User: Which surface of the molybdopterin synthase sulfur carrier subunit from Chloroflexota does this minibinder cover?

Target: MVTVFIPAMFQSLTSGVTFVEIDASNVRDVIQNLDNLFPGLQSKLIKNGHIKEELAVSIDGDLARMGLMEKVPADSEIHFIPAIAGGI

Starting binder: NKQRREDEKELRRLLREGQLIAKAIKAAARKPDKGSPKAKKVAKFLQQEVDSFIRDFKAFVEKVKAQ

Reply: It covers strands bearing the target's Phe5, Phe19, Glu77, His79 and Pro82, and loops that include Pro7 to Met9, Glu53, Glu54, Asp60 and the C-terminal tail. The surface mixes hydrophobic and acidic patches. All structures and outcomes here are computed predictions, not measurements.

User: Does F45D with Q48N and E49L hurt binding?

Reply: Yes, predicted binding suffers. Neither design has a reliable pose, so contacts cannot say why. The start remains the template, the best design so far, on which each round builds.

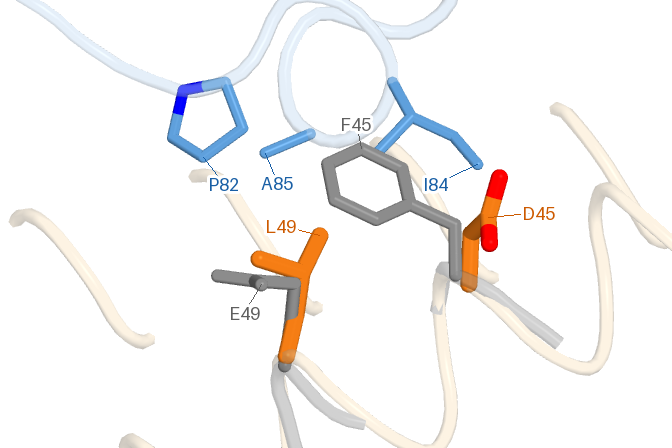
F45D and E49L near target Pro82, Ile84 and Ala85, with the old binder overlaid on the new pose, old side chains gray, new ones orange and target residues blue. Only one of the repeated predictions is pictured each time, with dashes for its possible hydrogen bonds; the text counts only contacts that most of the models share.

User: Is binding worse or better with A24L, K41H and S52F?

Reply: Worse, as modelled. These substitutions span both binder helices, but the placement is still too uncertain to interpret. The template stays.

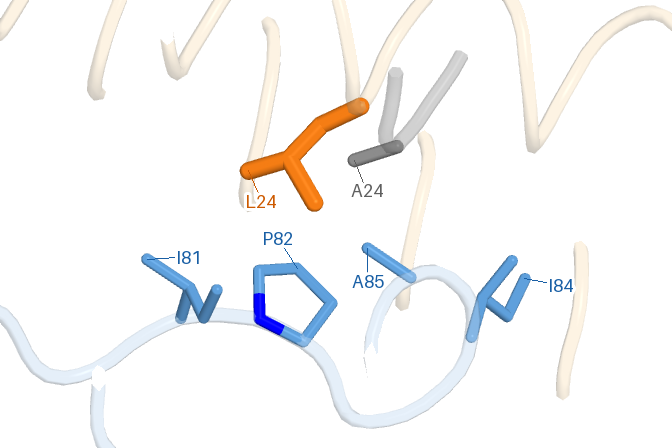
A24L near target Ile81, Pro82, Ile84 and Ala85.

User: Before I order L46S, does it hurt binding?

Reply: Yes, it is predicted to, so it is dropped. Helix 2 loses a hydrophobic side chain, with no dependable pose to explain the cost.

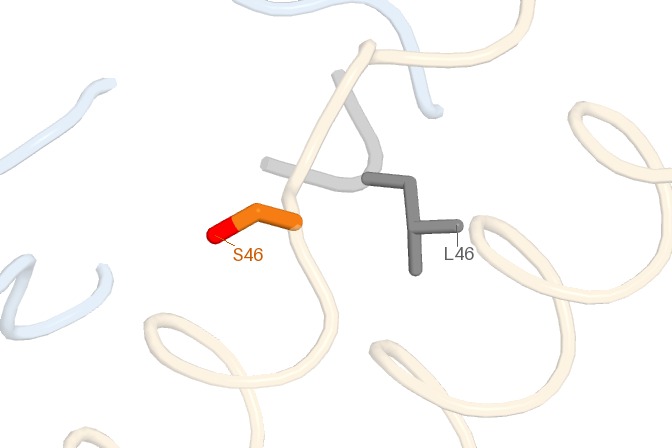
L46S, with the old binder overlaid on the new pose and no target residue near enough to draw.

User: Do K44M and R55M hurt?

Reply: No, predicted binding is essentially unchanged. Removing these positive charges from helix 2 leaves the docking unresolved, and the template stands.

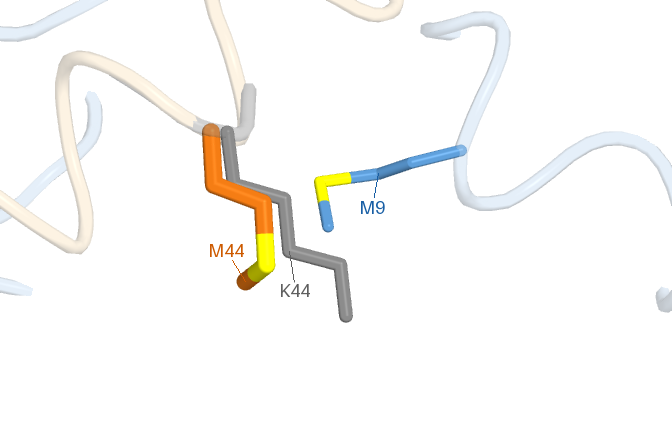
K44M near target Met9.

User: Worse or better with F45N?

Reply: Far better in the prediction, making this the new template. The binder now has a well-defined pose, with its Asn45 on helix 2 against target Met9 and Pro82. Phenylalanine is plausibly too bulky to let the helix settle there.

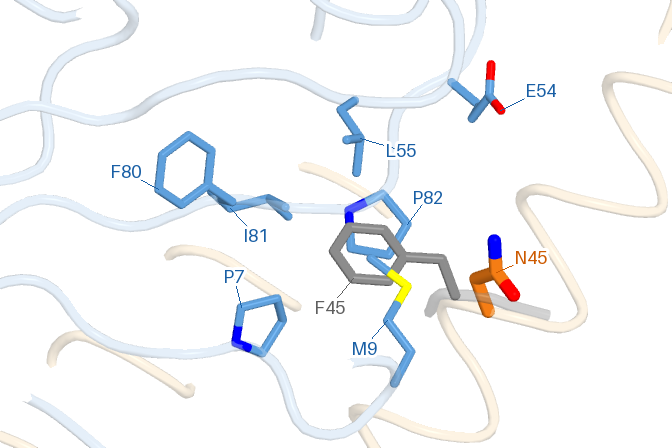
F45N among target Pro7, Met9, Glu54 and Pro82.

User: Before A27G goes on the order sheet, does it hurt?

Reply: No, it is computed to be neutral, and the template stays. On binder helix 1, Ala27 rests against target Ile88, whereas glycine only grazes Gly87. The methyl group seems to add little.

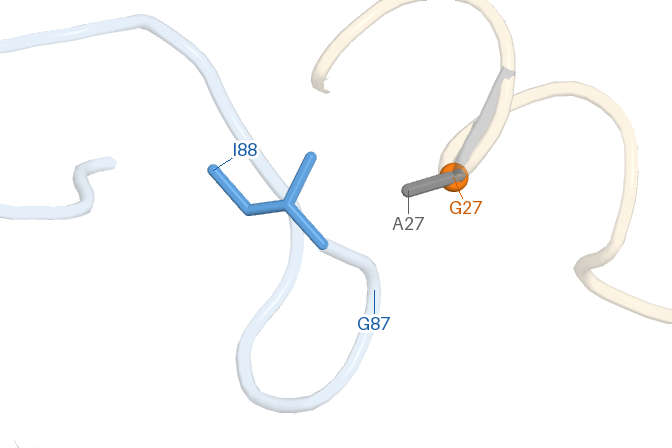
A27G beside target Gly87 and Ile88.

User: Do N1S and K38L hurt binding?

Reply: No, they help in the prediction, and both join the template. On helix 2, Lys38 forms a salt bridge with target Glu53; leucine instead lies against Glu53, Glu54 and Ile84. Binder Lys41 gains contact with target Glu54, while binder Ala24 leaves target Ile88. Position 1 has no lasting contact, so K38L is the likelier cause, though it is not isolated.

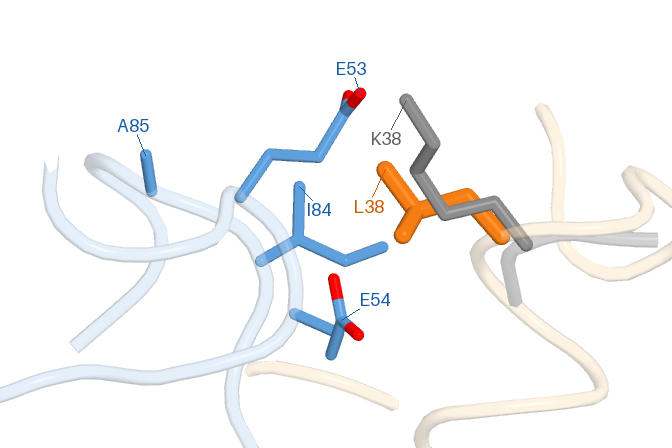
K38L beside target Glu53, Glu54 and Ile84.

User: Is binding worse or better with R13L, K31Y and N45Y?

Reply: Far worse, by prediction, so none is kept. Binder position 13 trades target Phe5 for Thr3, Glu77 and a backbone hydrogen bond with His79, while loop position 31 stays on target Ile84. Binder Tyr45 adds target Glu54 to Met9 and Pro82, yet the binder's Lys23, Ala27 and Leu38 all lose contacts. A ring at 45 may again crowd the interface, but this round cannot separate the substitutions.

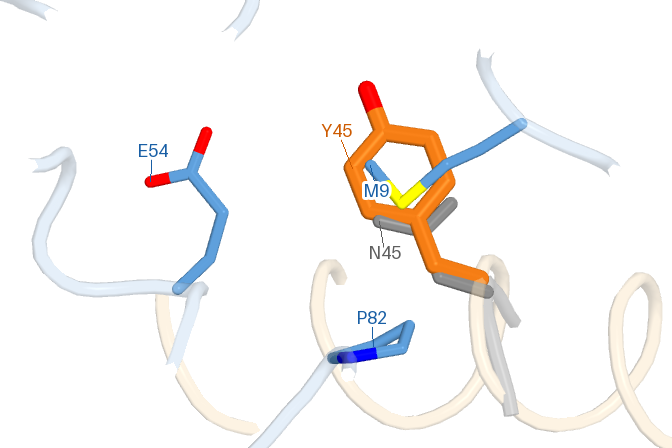
N45Y against target Met9, Glu54 and Pro82.

User: Before I order A27G with S52A, does the pair hurt?

Reply: No, the expected effect is neutral, and the template holds. Glycine loosens contact with target Gly87 and Ile88, and position 52 on helix 2 only brushes target Ala8 either way.

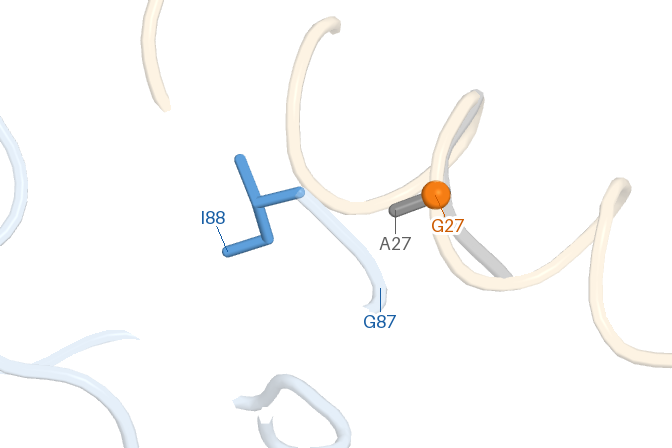
A27G near target Gly87 and Ile88.

User: Does A27G alone hurt this template?

Reply: No, modelled binding is about the same, so Ala27 stays. Its contact with target Gly87 and Ile88 shrinks to a light touch on Gly87, apparently at no cost.

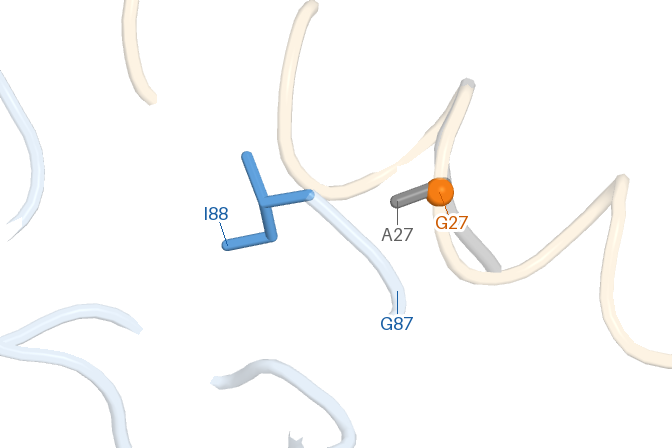
A27G with target Gly87 and Ile88.

User: Worse or better with L20I, A27W and Q48V?

Reply: Predicted to be worse, and set aside. On helix 1, Leu20 meets target Ser58, Gly61, His79 and Ile81; isoleucine, branching nearer the backbone, misses Ser58. Binder Trp27 gives up target Gly87 and reaches Leu63 and Ala83, while position 48 keeps target Met9. The altered shape at 20 or the bulk at 27 could be responsible.

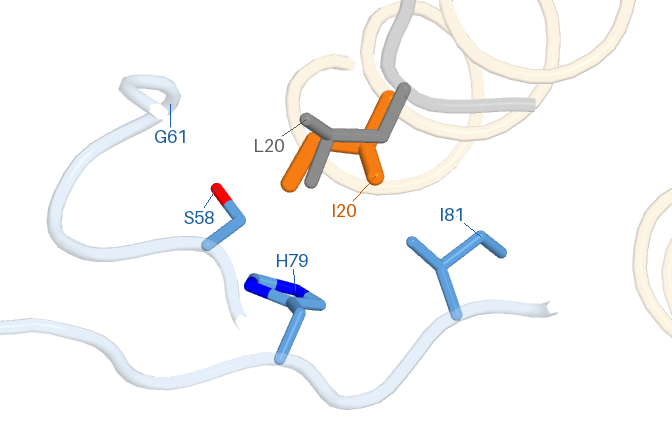
L20I among target Ser58, Gly61, His79 and Ile81.

User: Before I order R13K, R16Y and L38E, do they hurt?

Reply: Yes, predicted binding suffers greatly, and the template stays. Arg16 on helix 1 forms salt bridges with target Asp60 and Glu77, which tyrosine cannot replace, though it touches Asp60 and Gly61. Binder Lys13 loses target Phe19, and binder Glu38 disengages, perhaps repelled by target Glu53 and Glu54. The binder's Leu20 and Lys41 also lose contacts, while its Lys31 gains a hydrogen bond to the target's Ala85 backbone. Poorer charge matching is a likely explanation.

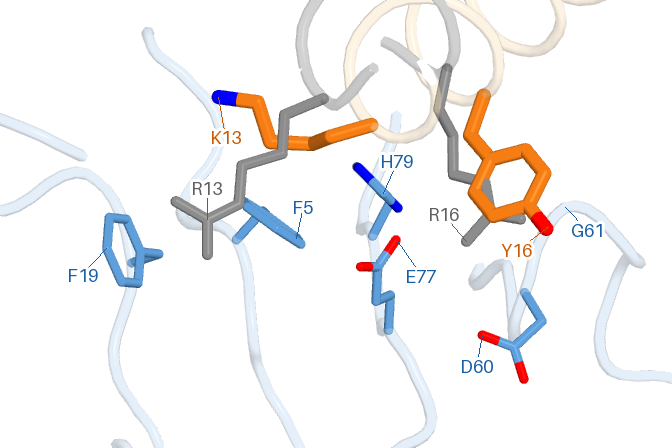
R16Y and R13K near target Phe5, Phe19, Asp60 and Glu77.

User: Does E49Q hurt binding?

Reply: Yes, severely in the prediction, so Glu49 stays. From helix 2, it nestles against target Pro7, Ala8 and Pro82 and hydrogen bonds to the backbone of Ala8 and Met9. With glutamine, the binder has no reliable placement. That loop probably needs a carboxylate, whose charged oxygens readily accept bonds from backbone NH groups.

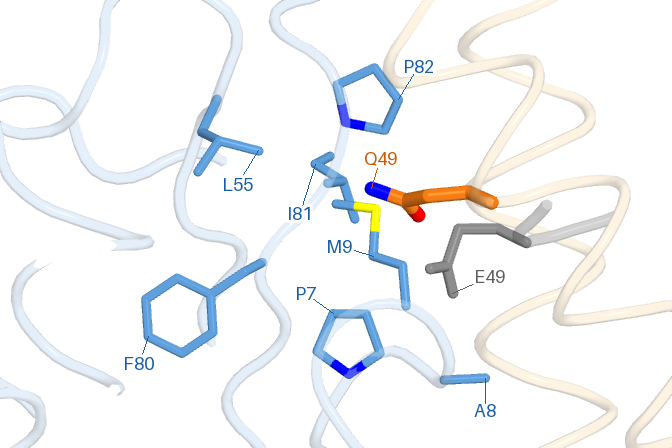
E49Q near target Pro7, Ala8, Met9 and Pro82.

User: Is binding worse or better with K23L, A27G and K31A?

Reply: Better, as computed, and all enter the template. On helix 1, Lys23 hydrogen bonds to the target's Gly61 backbone; leucine instead leans on target Leu63. Binder Gly27 and Ala31 only skim the target's tail, and binder Leu38 loses target Ile84. Since A27G alone is neutral, the new hydrophobic contact may explain the gain, though K31A could contribute.

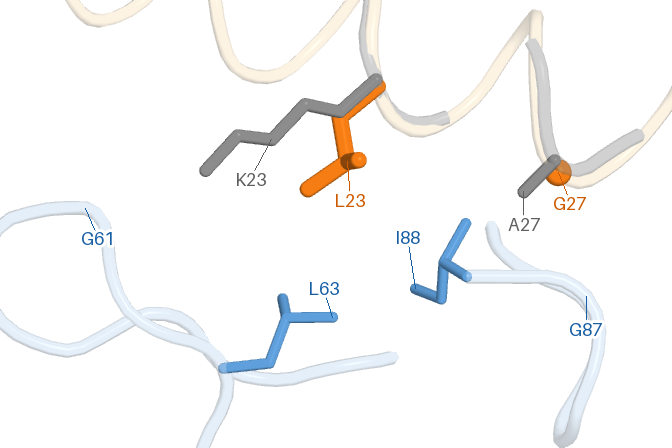
K23L and A27G near target Gly61, Leu63, Gly87 and Ile88.

User: Before R13H goes on the order sheet, does it hurt?

Reply: No, it is predicted to be neutral, so the template keeps Arg13. Arginine reaches from helix 1 across target Phe5 and Phe19. Histidine retains Phe5 and hydrogen bonds to target Glu77, apparently an even trade.

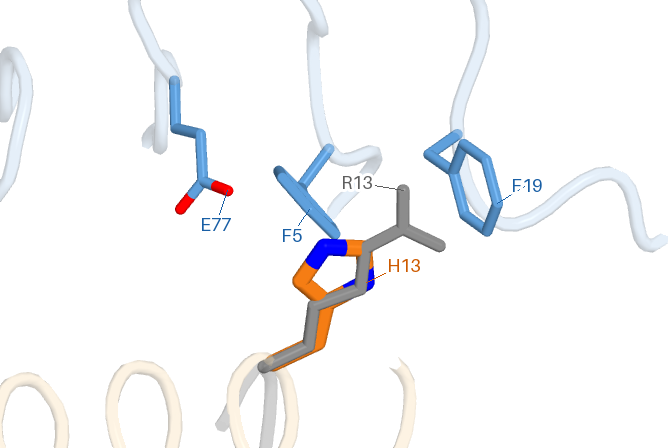
R13H beside target Phe5, Phe19 and Glu77.

User: Do R13P, R30E and L38M hurt?

Reply: Yes, modelled binding weakens, and they are dropped. Binder Pro13 loses target Phe19, position 30 loses its faint touch on target Gly87, and Met38 keeps leucine's partners. The binder's Arg16, Ala31 and Gln48 gain contacts, but its Leu20 and Leu23 part from target Gly61 and Leu63, respectively. Proline may distort helix 1, though it is not tested alone.

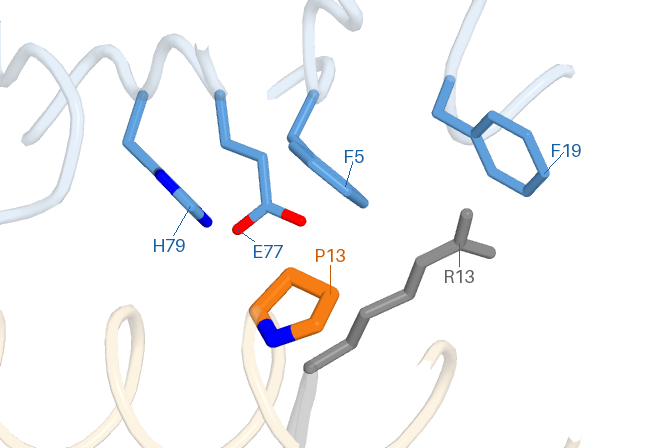
R13P near target Phe5, Phe19, Glu77 and His79.

User: Worse or better with R5E, R30G and Q48M?

Reply: Neither; predicted binding is about level, and the template stands. Binder position 5 has no stable partner, Arg30 gives up only a glancing contact with target Gly87, and methionine at 48 meets target Met9 as glutamine does.

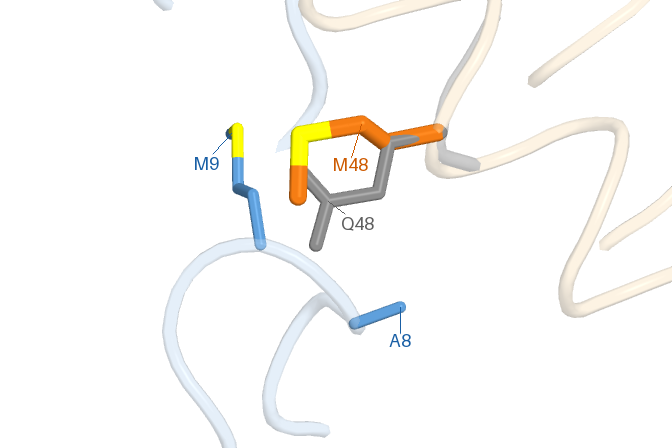
Q48M beside target Ala8 and Met9.

User: Before I order R13H, R30K and R55K, do they hurt?

Reply: No, they are expected to be neutral and are not adopted. Binder His13 keeps target Phe5 without Phe19. Both lysines preserve charge, with position 30 still grazing target Gly87 and 55 still unengaged.

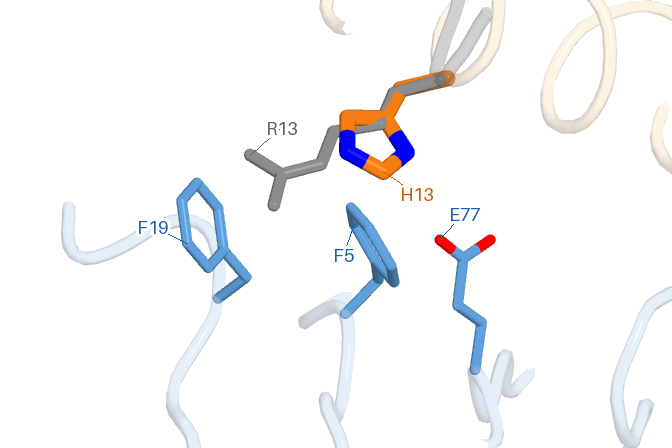
R13H near target Phe5, Phe19 and Glu77.

User: Does A24L hurt binding?

Reply: Yes, the predicted loss is large, so Ala24 stays. This helix 1 alanine lightly touches target Ile81, Pro82 and Ile88. Leucine presses on Ile81 and Ala83, while binder Arg13 loses target Phe19 and binder Arg16 loses its salt bridge to target Asp60. The larger side chain seems to wedge the helix out of position.

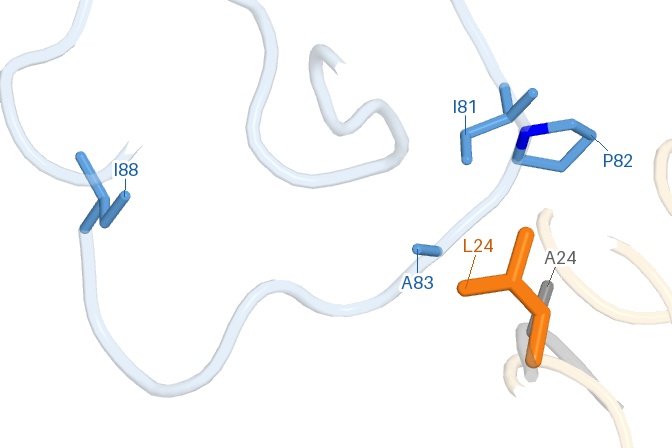
A24L among target Ile81, Pro82, Ala83 and Ile88.

User: Which design ranks best overall?

Reply: The template carrying N1S, K23L, A27G, K31A, K38L and F45N. It has a confidently modelled interface and is predicted to bind far better than the start.

Its sequence: SKQRREDEKELRRLLREGQLIALAIKGAARAPDKGSPLAKKVAKNLQQEVDSFIRDFKAFVEKVKAQ

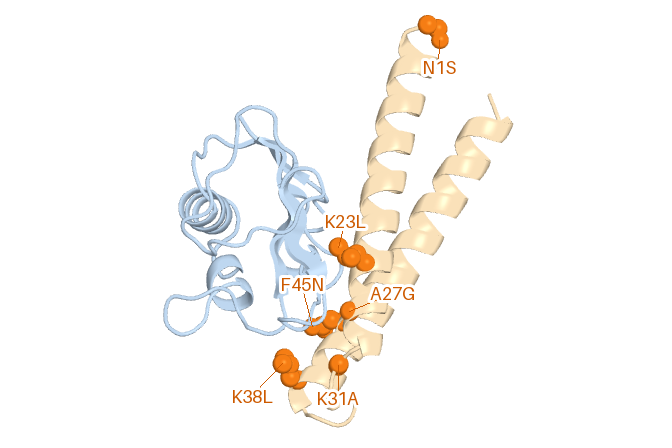
The whole final complex, with the target pale blue, the binder pale orange and side chains that differ from the start as orange spheres.

User: What does this target want from a binder?

Reply: On helix 2, the predictions most clearly favor glutamate at 49, bonding to the backbone of target Ala8 and Met9, and a compact asparagine at 45 beside target Met9 and Pro82. Around them, the binder's Val42 and Leu46 cover target Pro82, its Leu38 rests on target Glu53 and Glu54, and its Lys41 pairs with that same Glu54.

On helix 1, they favor a small residue at 24. With less certainty, because the substitutions come in groups, they also favor arginine at 16 for target Asp60 and Glu77, leucine at 20 by target Ser58 and His79, and leucine at 23 on target Leu63. Position 13 accepts arginine or histidine against target Phe5, and 27 accepts alanine or glycine.

The predictions argue against swapping Glu49 for its amide, enlarging Ala24 or placing an aromatic ring at 45. More tentatively, they disfavor proline in helix 1, losing the charge at 16 and putting an acid at 38.